Designing a minibinder against the small subunit of 3-isopropylmalate dehydratase

The target was the small subunit of 3-isopropylmalate dehydratase, an enzyme of leucine biosynthesis.

Target sequence: MKIRGRALVYGDKIDTDVIIPAKYLVYTDPALLGQHAMEPLDPEFPKKAKGAVLVAGRAFGMGSSREQAALALKGAGVLAVVAESFARIFFRNAINVGLPVLQAPGIREKVKDGDEVELDVEGGIVRNITTGEVIVGKPLRGLPLEILKAGGLLNYLKNSR

The site combined exposed hydrophobic side chains on several helices with a number of arginines and lysines. The binder, 63 residues long, lay across it as two helices joined by an acidic loop.

Starting binder: QSEEELKEKMIKEFTPYIKREFAKYKKELDEYFDDDYGEEGSEEEDEIQYRKMAEEMYEALNQ

Predicted structure:
């Protein structure tokens, strides 16, 4: 599974209230959630998120276990999230909704905002196409990978019955 | 049988399957984070998620 897009780079400890503010949790439509993704940190995020790879630091998705955070990023058109580390529940929620995620320590130091990047989720590799640098992350394998390939947990469950 | 009774019967049939697959998924994901004590969901939260997934499967099969 290879994913290519422009990097949008952010910092550490981006919590679920930043990813999708609580006032928008009344929405169930991913497209509506996506219009407000990252709003407290970057009001322009929804305008530039389509086709982007979100790059973040440590503990991305910390805070409450709201599924809407992953849905908002997907609904905004984010292709994948690469972070130095993730809160476990966000990581699971992203895989559940078919949003690719990759843990890659050192990614913040090797990718600048606007760089073109290519992810190999199975190999755990991030390629900075703009600079030629390679960042080695932690590959997804087994059932989490199969769930992503199915487009999310519901699709996986329907197909594997 | 009413439509609602049939729906509940099918949801009850899906639940053991969903629980089994979700348990495998959690176990493999926990191994990915073997150095991380991250938050764990409660049994009550898990049961709510199983029911939601079973309802979504029912609706998908009856479209």
């Amino acid at each position: 599974m290879k994913i290519r897009g422009r990097a949008l780079v952010y910092g550490d400890k981006i919590d679920t209230d930043v990813i999708i503010p609580a006032k928008y949790l009344v929405y169930t439509d991913p497209a509506l959630l996506g219009q407000h993704a990252m709003e407290p940190l970057d009001p322009e995020f929804p305008k530039k998120a389509k086709g982007a790879v979100l790059v973040a630091g440590r503990a991305f998705g910390m805070g409450s276990s709201r599924e809407q955070a992953a849905l908002a990023l997907k609904g905004a058109g984010v292709l994948a999230v690469v972070a130095e580390s993730f809160a476990r529940i966000f990581f699971r929620n992203a895989i559940n909704v078919g949003l690719p995620v990759l843990q890659a320590p050192g990614i913040r130091e090797k990718v600048k905002d606007g760089d073109e990047v290519e992810l190999d989720v199975e190999g755990g590799i991030v390629r900075n196409i703009t600079t030629g640098e390679v960042i080695v992350g932690k590959p997804l394998r087994g059932l989490p990978l199969e769930i992503l390939k199915a487009g999310g947990l519901l699709n996986y469950l329907k197909n594997s019955r | 049988q009413s439509e609602e009774e049939l729906k509940e019967k099918m949801i009850k049939e899906f639940t053991p399957y969903i629980k089994r697959e979700f348990a495998k998924y959690k176990k493999e994901l926990d191994e990915y984070f073997d150095d991380d004590y991250g938050e764990e969901g409660s049994e009550e939260e898990d049961e709510i998620q199983y029911r939601k997934m079973a309802e979504e499967m029912y609706e998908a099969l009856n479209q």

At the outset, the binder's first helix ran from target Leu157, past Leu153 and Pro144, to Phe91 and Arg92. Its loop passed target Arg88, and its second helix returned by target Glu67, Leu154 and Lys158. The structures and effects on binding described here were all computed, so they are plausible estimates rather than measurements. Each round was compared with the baseline, the best design up to that point.

1. Leu61 to Phe, near the end of the second helix, was predicted to be neutral. The leucine had only grazed target Arg161. The variant could not be placed reliably, leaving the ring's contacts unknown, and the starting design remained the baseline.

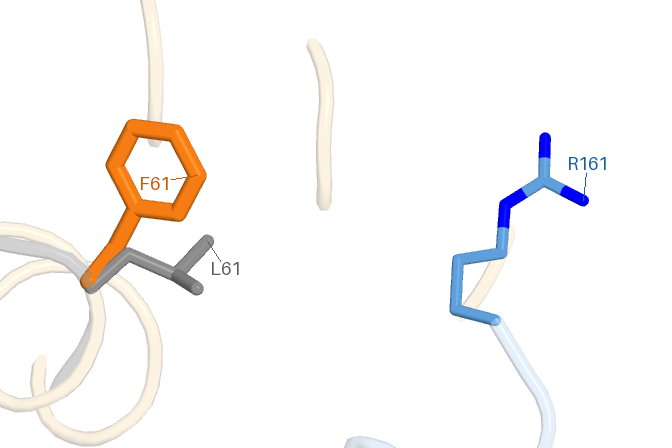
Binder Leu61 to Phe beside target Arg161, with the old side chain in gray, the new one in orange and the target in blue. In every panel, a dashed line is a polar contact in that particular model; some don't hold up in repeat predictions, and the text doesn't count them.

2. With Glu21 to Asp and Lys24 to Arg in the first helix, the design was predicted to bind worse. Glu21 had hydrogen-bonded to target Tyr156 and rested against Leu157, while Lys24 only brushed target Leu143. The shorter aspartate may have fallen short of its partner, but the pose was uncertain and neither swap was tested alone.

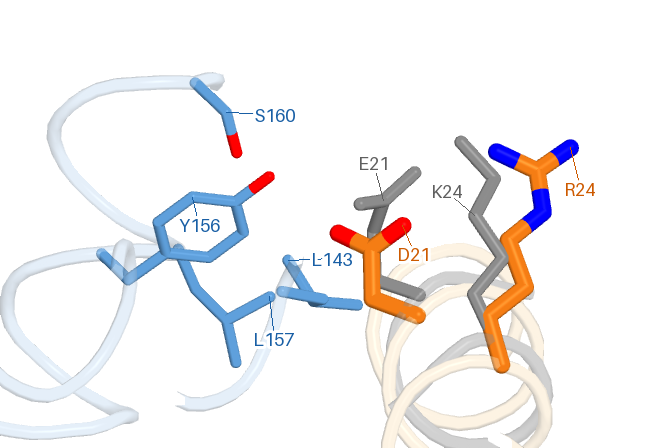
Binder Glu21 to Asp and Lys24 to Arg, with target Leu143, Tyr156, Leu157 and Ser160.

3. Tyr32 to Gln in the first helix and Lys52 to Arg in the second had a neutral predicted effect and were not kept. Tyr32 had lain against target Phe91, Gln103, Lys138 and Leu140, whereas glutamine turned to target Arg141 and hydrogen-bonded to its backbone. Arg52 preserved the salt bridge to target Glu67. New contacts may have offset the lost aromatic packing.

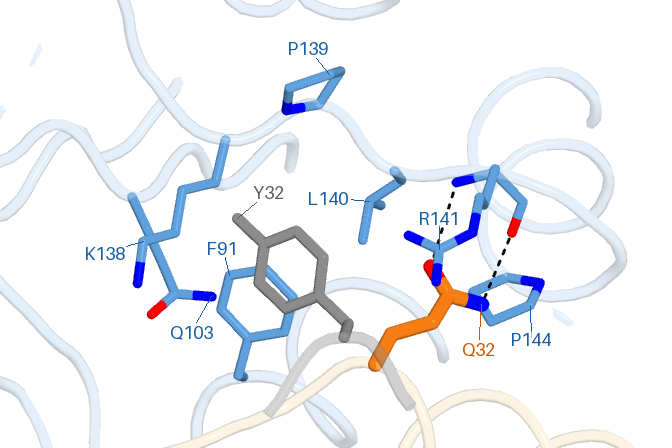
Binder Tyr32 to Gln among target Phe91, Gln103, Lys138, Leu140 and Arg141.

4. Gly41 to Thr in the loop and Met57 to Leu in the second helix were predicted to be strongly beneficial, and both entered the baseline. Thr41 made only glancing contact with target Ile89 and Arg92. Leu57 stayed against target Lys158 but exchanged Leu157 for Leu154. Threonine restricts the backbone more than glycine, and leucine is less flexible than methionine, so either might have steadied the interface; their shares could not be separated.

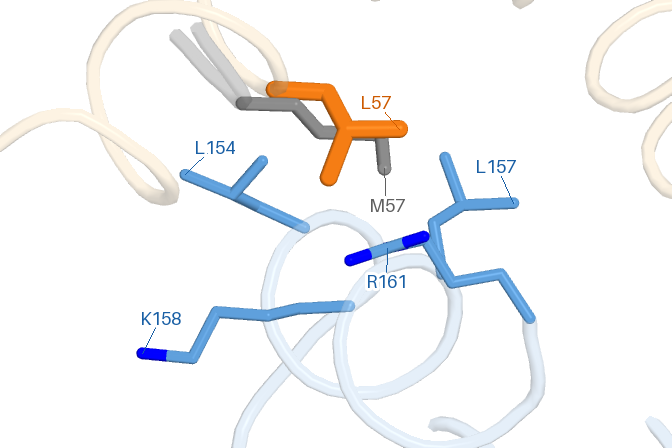
Binder Met57 to Leu, with target Leu154, Leu157, Lys158 and Arg161.

5. The predicted effect of Tyr37 to Ala, in the loop, was positive, and the swap was carried forward. The tyrosine's hydrogen bond to target Arg58 and its packing against Ala59 and Ser85 disappeared. Alanine kept the main-chain hydrogen bond to target Arg88 and settled against that residue. Binder Asp36 gained a hydrogen bond to target Ser85, as did the backbone of binder Gly38 to target Arg88, suggesting that less bulk let the loop sit closer.

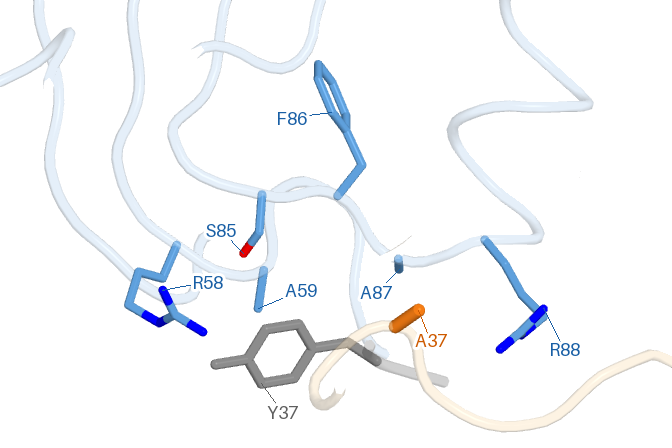
Binder Tyr37 to Ala near target Arg58, Ala59, Ser85 and Arg88.

6. Next door in the loop, Asp36 to Trp was predicted to be deleterious. Aspartate had formed a salt bridge with target Arg58 and a hydrogen bond with Ser85. Tryptophan instead lay across target Phe86, Ala87 and Arg88, and that packing apparently did not repay the loss of a well-matched charge.

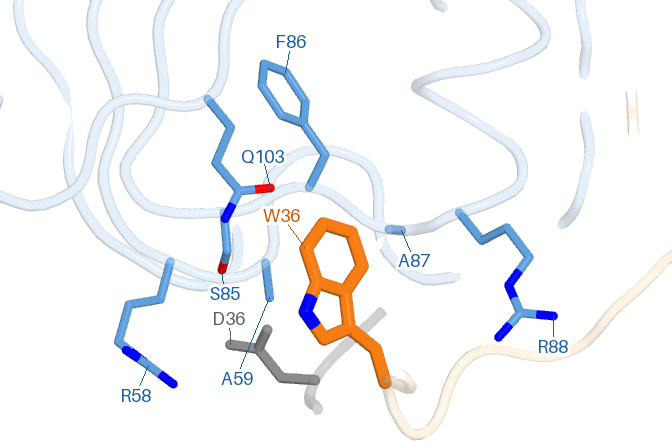
Binder Asp36 to Trp, with target Arg58, Ser85, Phe86, Ala87 and Arg88.

7. Glu56 to Val, in the second helix, had a large negative predicted effect. Glutamate had leaned on target Leu154, and the variant gave no trustworthy pose, so the contacts did not explain the drop. One possibility is that valine, which branches close to the backbone, suited the helix poorly.

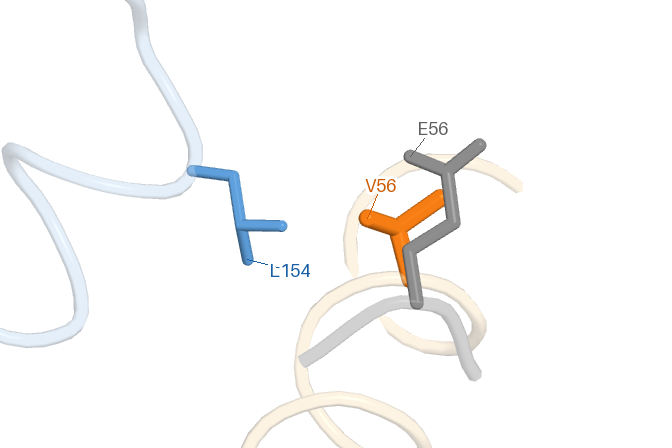
Binder Glu56 to Val beside target Leu154.

8. After Lys26 to Tyr in the first helix, the design was predicted to bind far worse. The swap removed a positive charge close to target Arg92 while keeping contact with it, which would ordinarily seem helpful. However, binder Phe22 came away from target Arg92, binder Tyr25 left target Leu153, and binder Asp36 lost its salt bridge to target Arg58. The ring may have unsettled the wider interface, despite extra packing by binder Met53.

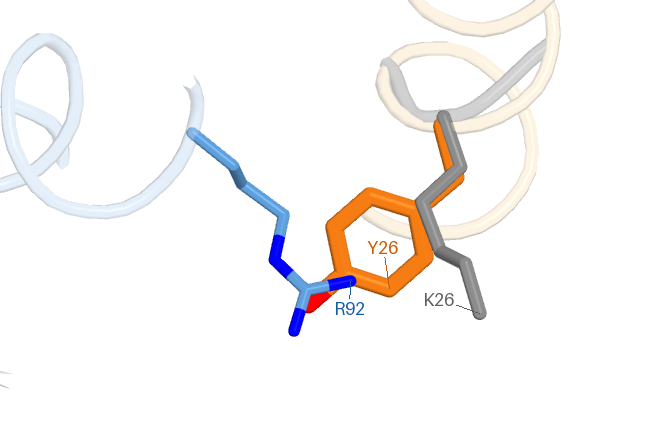
Binder Lys26 to Tyr beside target Arg92.

9. Phe22 to Glu, also in the first helix, was predicted to be strongly deleterious. Phenylalanine had packed against target Arg92 and Leu153. Glutamate formed a salt bridge with the arginine but left the leucine, and binder Ala37 lost its hold on target Arg88. An ion pair seemed a poor substitute for nonpolar cover here.

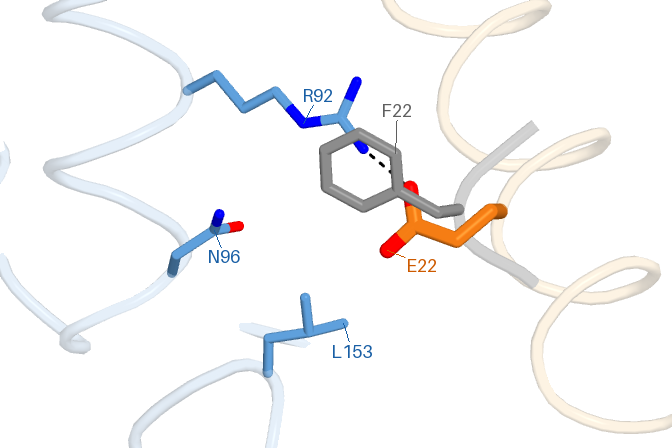
Binder Phe22 to Glu, with target Arg92, Asn96 and Leu153.

10. Tyr25 to Thr in the first helix, paired with Lys52 to Ile in the second, was predicted to bind far worse. Tyr25 had spanned target Arg92, Ile95, Asn96, Leu143, Pro144, Ile147 and Leu153, hydrogen-bonding to Asn96 and the Arg92 backbone. Threonine reached only Ile147. Ile52 gave up the salt bridge to target Glu67 and found no lasting partner. The underfilled patch, the missing charge or both could have been responsible.

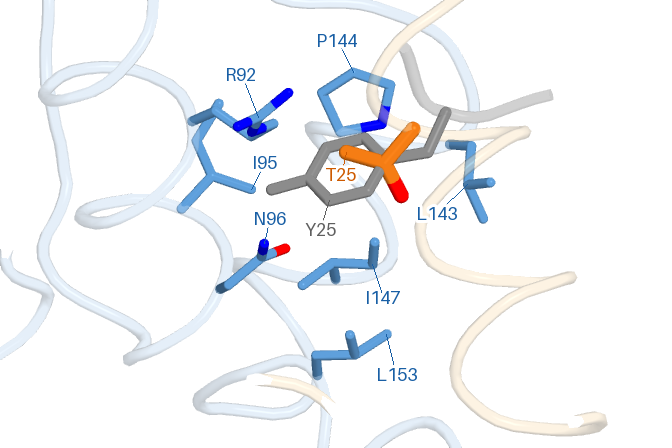
Binder Tyr25 to Thr among target Arg92, Ile95, Asn96, Pro144 and Ile147.

11. Phe33 to Leu, at the start of the loop, was predicted to be beneficial and joined the baseline. Leucine lay against target Arg88 and Phe91 just as phenylalanine had. Elsewhere, binder Glu40 gained a salt bridge to target Arg88, while binder Tyr25 lost touch with target Leu153. The smaller hydrophobic side chain perhaps gave the loop room to settle.

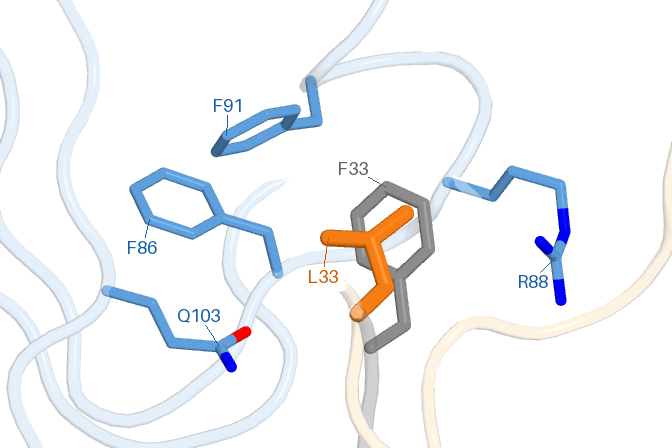
Binder Phe33 to Leu, with target Phe86, Arg88, Phe91 and Gln103.

12. Asp30 to Gln, late in the first helix, left predicted binding about the same, and the baseline stood. The salt bridge to target Arg88 dwindled to a faint contact, while binder Tyr25 regained target Leu153. That bridge appeared dispensable, possibly because the loop also engaged the same arginine.

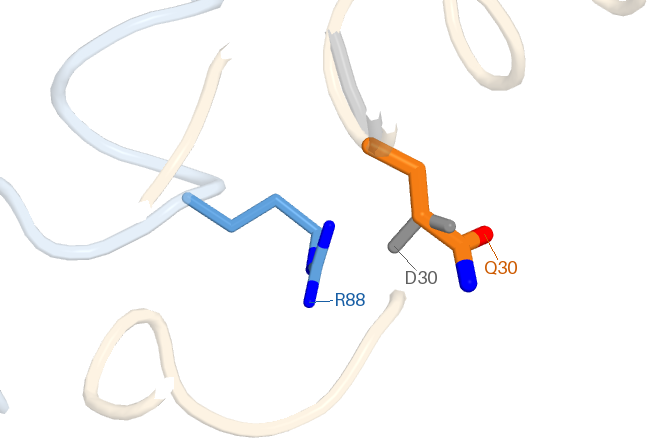
Binder Asp30 to Gln beside target Arg88.

13. For the loop swaps Leu33 to Arg and Asp36 to Gln, the predicted effect was strongly negative. Arg33 abandoned target Arg88 and Phe91 and scarcely reached Lys138. Gln36 kept neither the salt bridge to target Arg58 nor the hydrogen bond to Ser85. Together the swaps removed packing and made the loop less negative against a basic surface, a likely mismatch that could not be assigned to either alone.

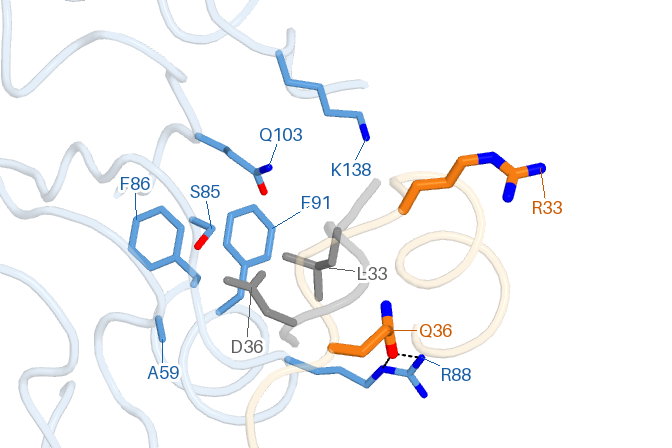
Binder Leu33 to Arg and Asp36 to Gln, with target Ser85, Arg88, Phe91 and Lys138.

14. With Tyr25 to Leu in the first helix and Met53 to Tyr in the second, the design was predicted to bind better and became the baseline. Leu25 lacked the tyrosine's hydrogen bonds but still covered target Arg92, Pro144 and Ile147, more than threonine had managed. Tyr53 kept methionine's contact with target Leu153 and extended to Leu157. Neither swap could claim the gain alone, though the hydrogen bonds from position 25 were evidently not essential in this pairing.

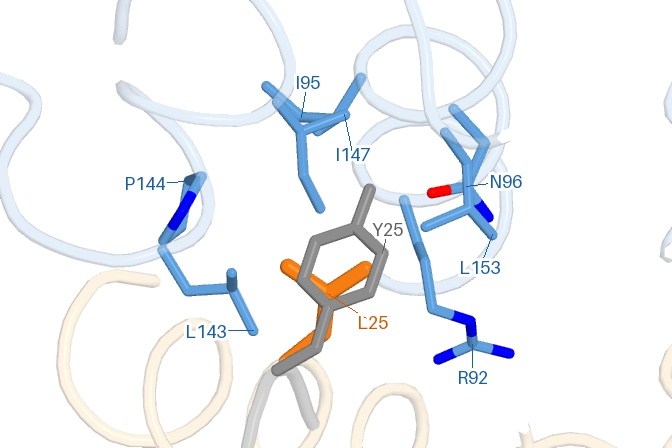
Binder Tyr25 to Leu among target Arg92, Asn96, Pro144 and Ile147.

15. Phe22 to His and Tyr32 to His, both in the first helix, were predicted to be deleterious. His22 touched target Arg92 in place of Leu153. His32 retained target Phe91, Lys138 and Leu140 but lost Gln103, and binder Tyr53 slipped off target Leu157. Since round 3 had tolerated losing Tyr32, added polarity at position 22 was the likelier cause, although this round did not isolate it.

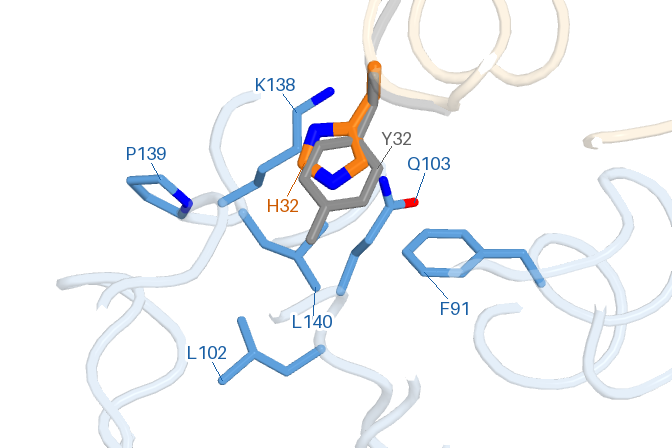
Binder Tyr32 to His, with target Phe91, Gln103, Lys138 and Leu140.

16. Glu40 to Asp in the loop and Gln49 to Phe in the second helix were predicted to be neutral and were not retained. Like the baseline's glutamate, Asp40 rested on target Arg88 and paired with Arg92. Gln49 had hardly reached target Glu67, whereas Phe49 lay against target Leu153, a contact that binder Phe22 lost.

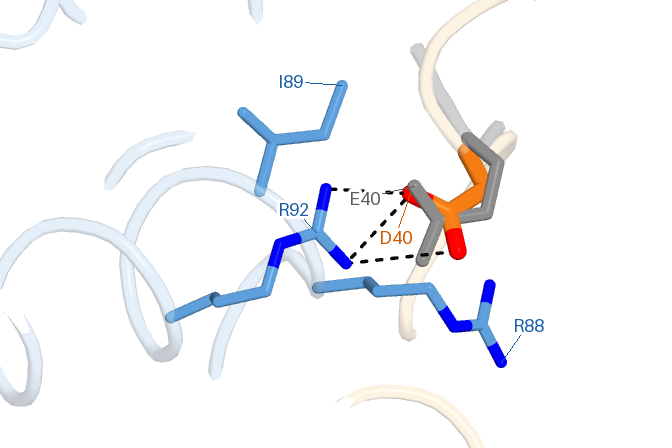
Binder Glu40 to Asp near target Arg88, Ile89 and Arg92.

17. On its own, Gln49 to Phe made no appreciable difference to predicted binding, and the baseline was unchanged. Phe49 again took over target Leu153 from binder Phe22, apparently trading one contact for its equivalent. Comparison with round 16 suggested that shortening the acid at position 40 had mattered little too.

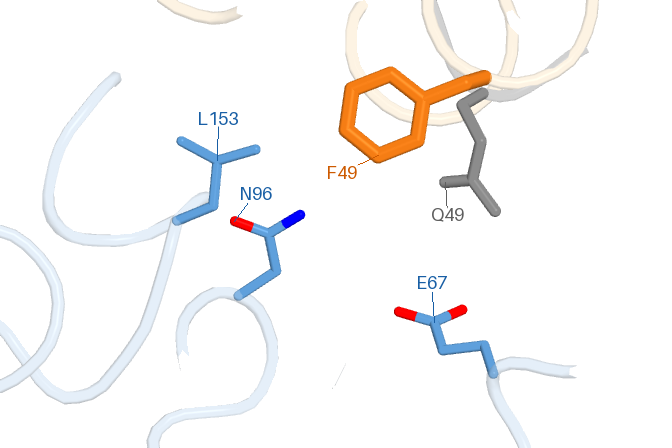
Binder Gln49 to Phe, with target Glu67, Asn96 and Leu153.

18. Tyr17 to Leu in the first helix and Glu56 to Lys in the second had a neutral predicted effect and were not adopted. Leu17 stayed on target Leu157 but lost contact with Arg161 and the hydrogen bonds to Ser160 and the Leu157 backbone. Binder Glu21 also let go of target Tyr156 and Leu157. Lys56 leaned on target Leu154 as glutamate had, hinting that valine's problem in round 7 was shape or helix preference rather than charge.

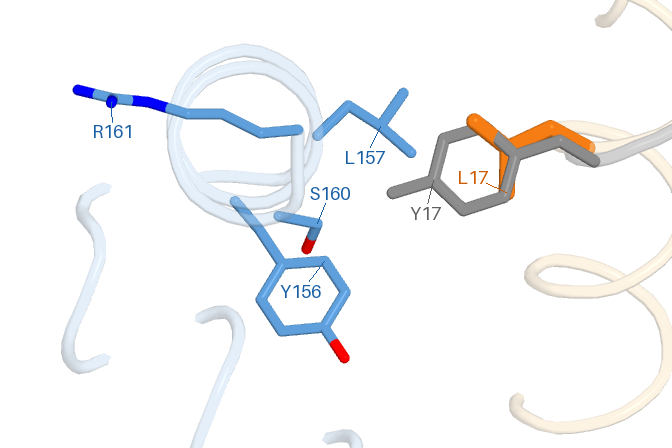
Binder Tyr17 to Leu, with target Tyr156, Leu157, Ser160 and Arg161.

The best design overall came from round 14. It carried Tyr25 to Leu, Phe33 to Leu, Tyr37 to Ala, Gly41 to Thr, Met53 to Tyr and Met57 to Leu. It was predicted to bind far better than the start, with a confidently modelled interface.

Final binder: QSEEELKEKMIKEFTPYIKREFAKLKKELDEYLDDDAGEETSEEEDEIQYRKYAEELYEALNQ

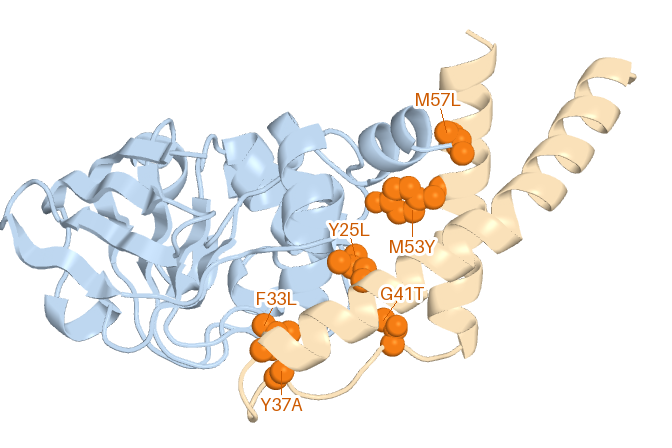
The whole final complex, with the target in pale blue, the binder in pale orange and the side chains that differ from the start as orange spheres.

Along the helices, the predictions favored hydrophobic cover of the target's nonpolar patches. Binder Phe22 and Tyr53 shared target Leu153, binder Leu25 covered target Pro144 and Ile147, and binder Leu57 lay on target Leu154 and Leu157. The evidence was most direct for Phe22, since the other three arrived in paired swaps. A long side chain of either charge was tolerated at binder position 56. Glu21 and a positive residue at binder position 52, facing target Glu67, looked worth keeping, though neither was tested alone.

In the loop, the predictions favored compact side chains and acids facing the target's arginines. That meant leucine at binder position 33 against target Phe91, alanine at 37 with the backbone bonded to target Arg88, aspartate at 36 for target Arg58 and Ser85, and either acid at 40 for target Arg92.

Binder positions 17, 30, 32, 49 and, less certainly, 61 each accepted a substitution without predicted gain. The predictions argued against polar residues at 22, tyrosine at 26, replacing the acid at 36 and valine at 56, and, from paired swaps only, against a small polar residue at 25 or a positive charge at 33.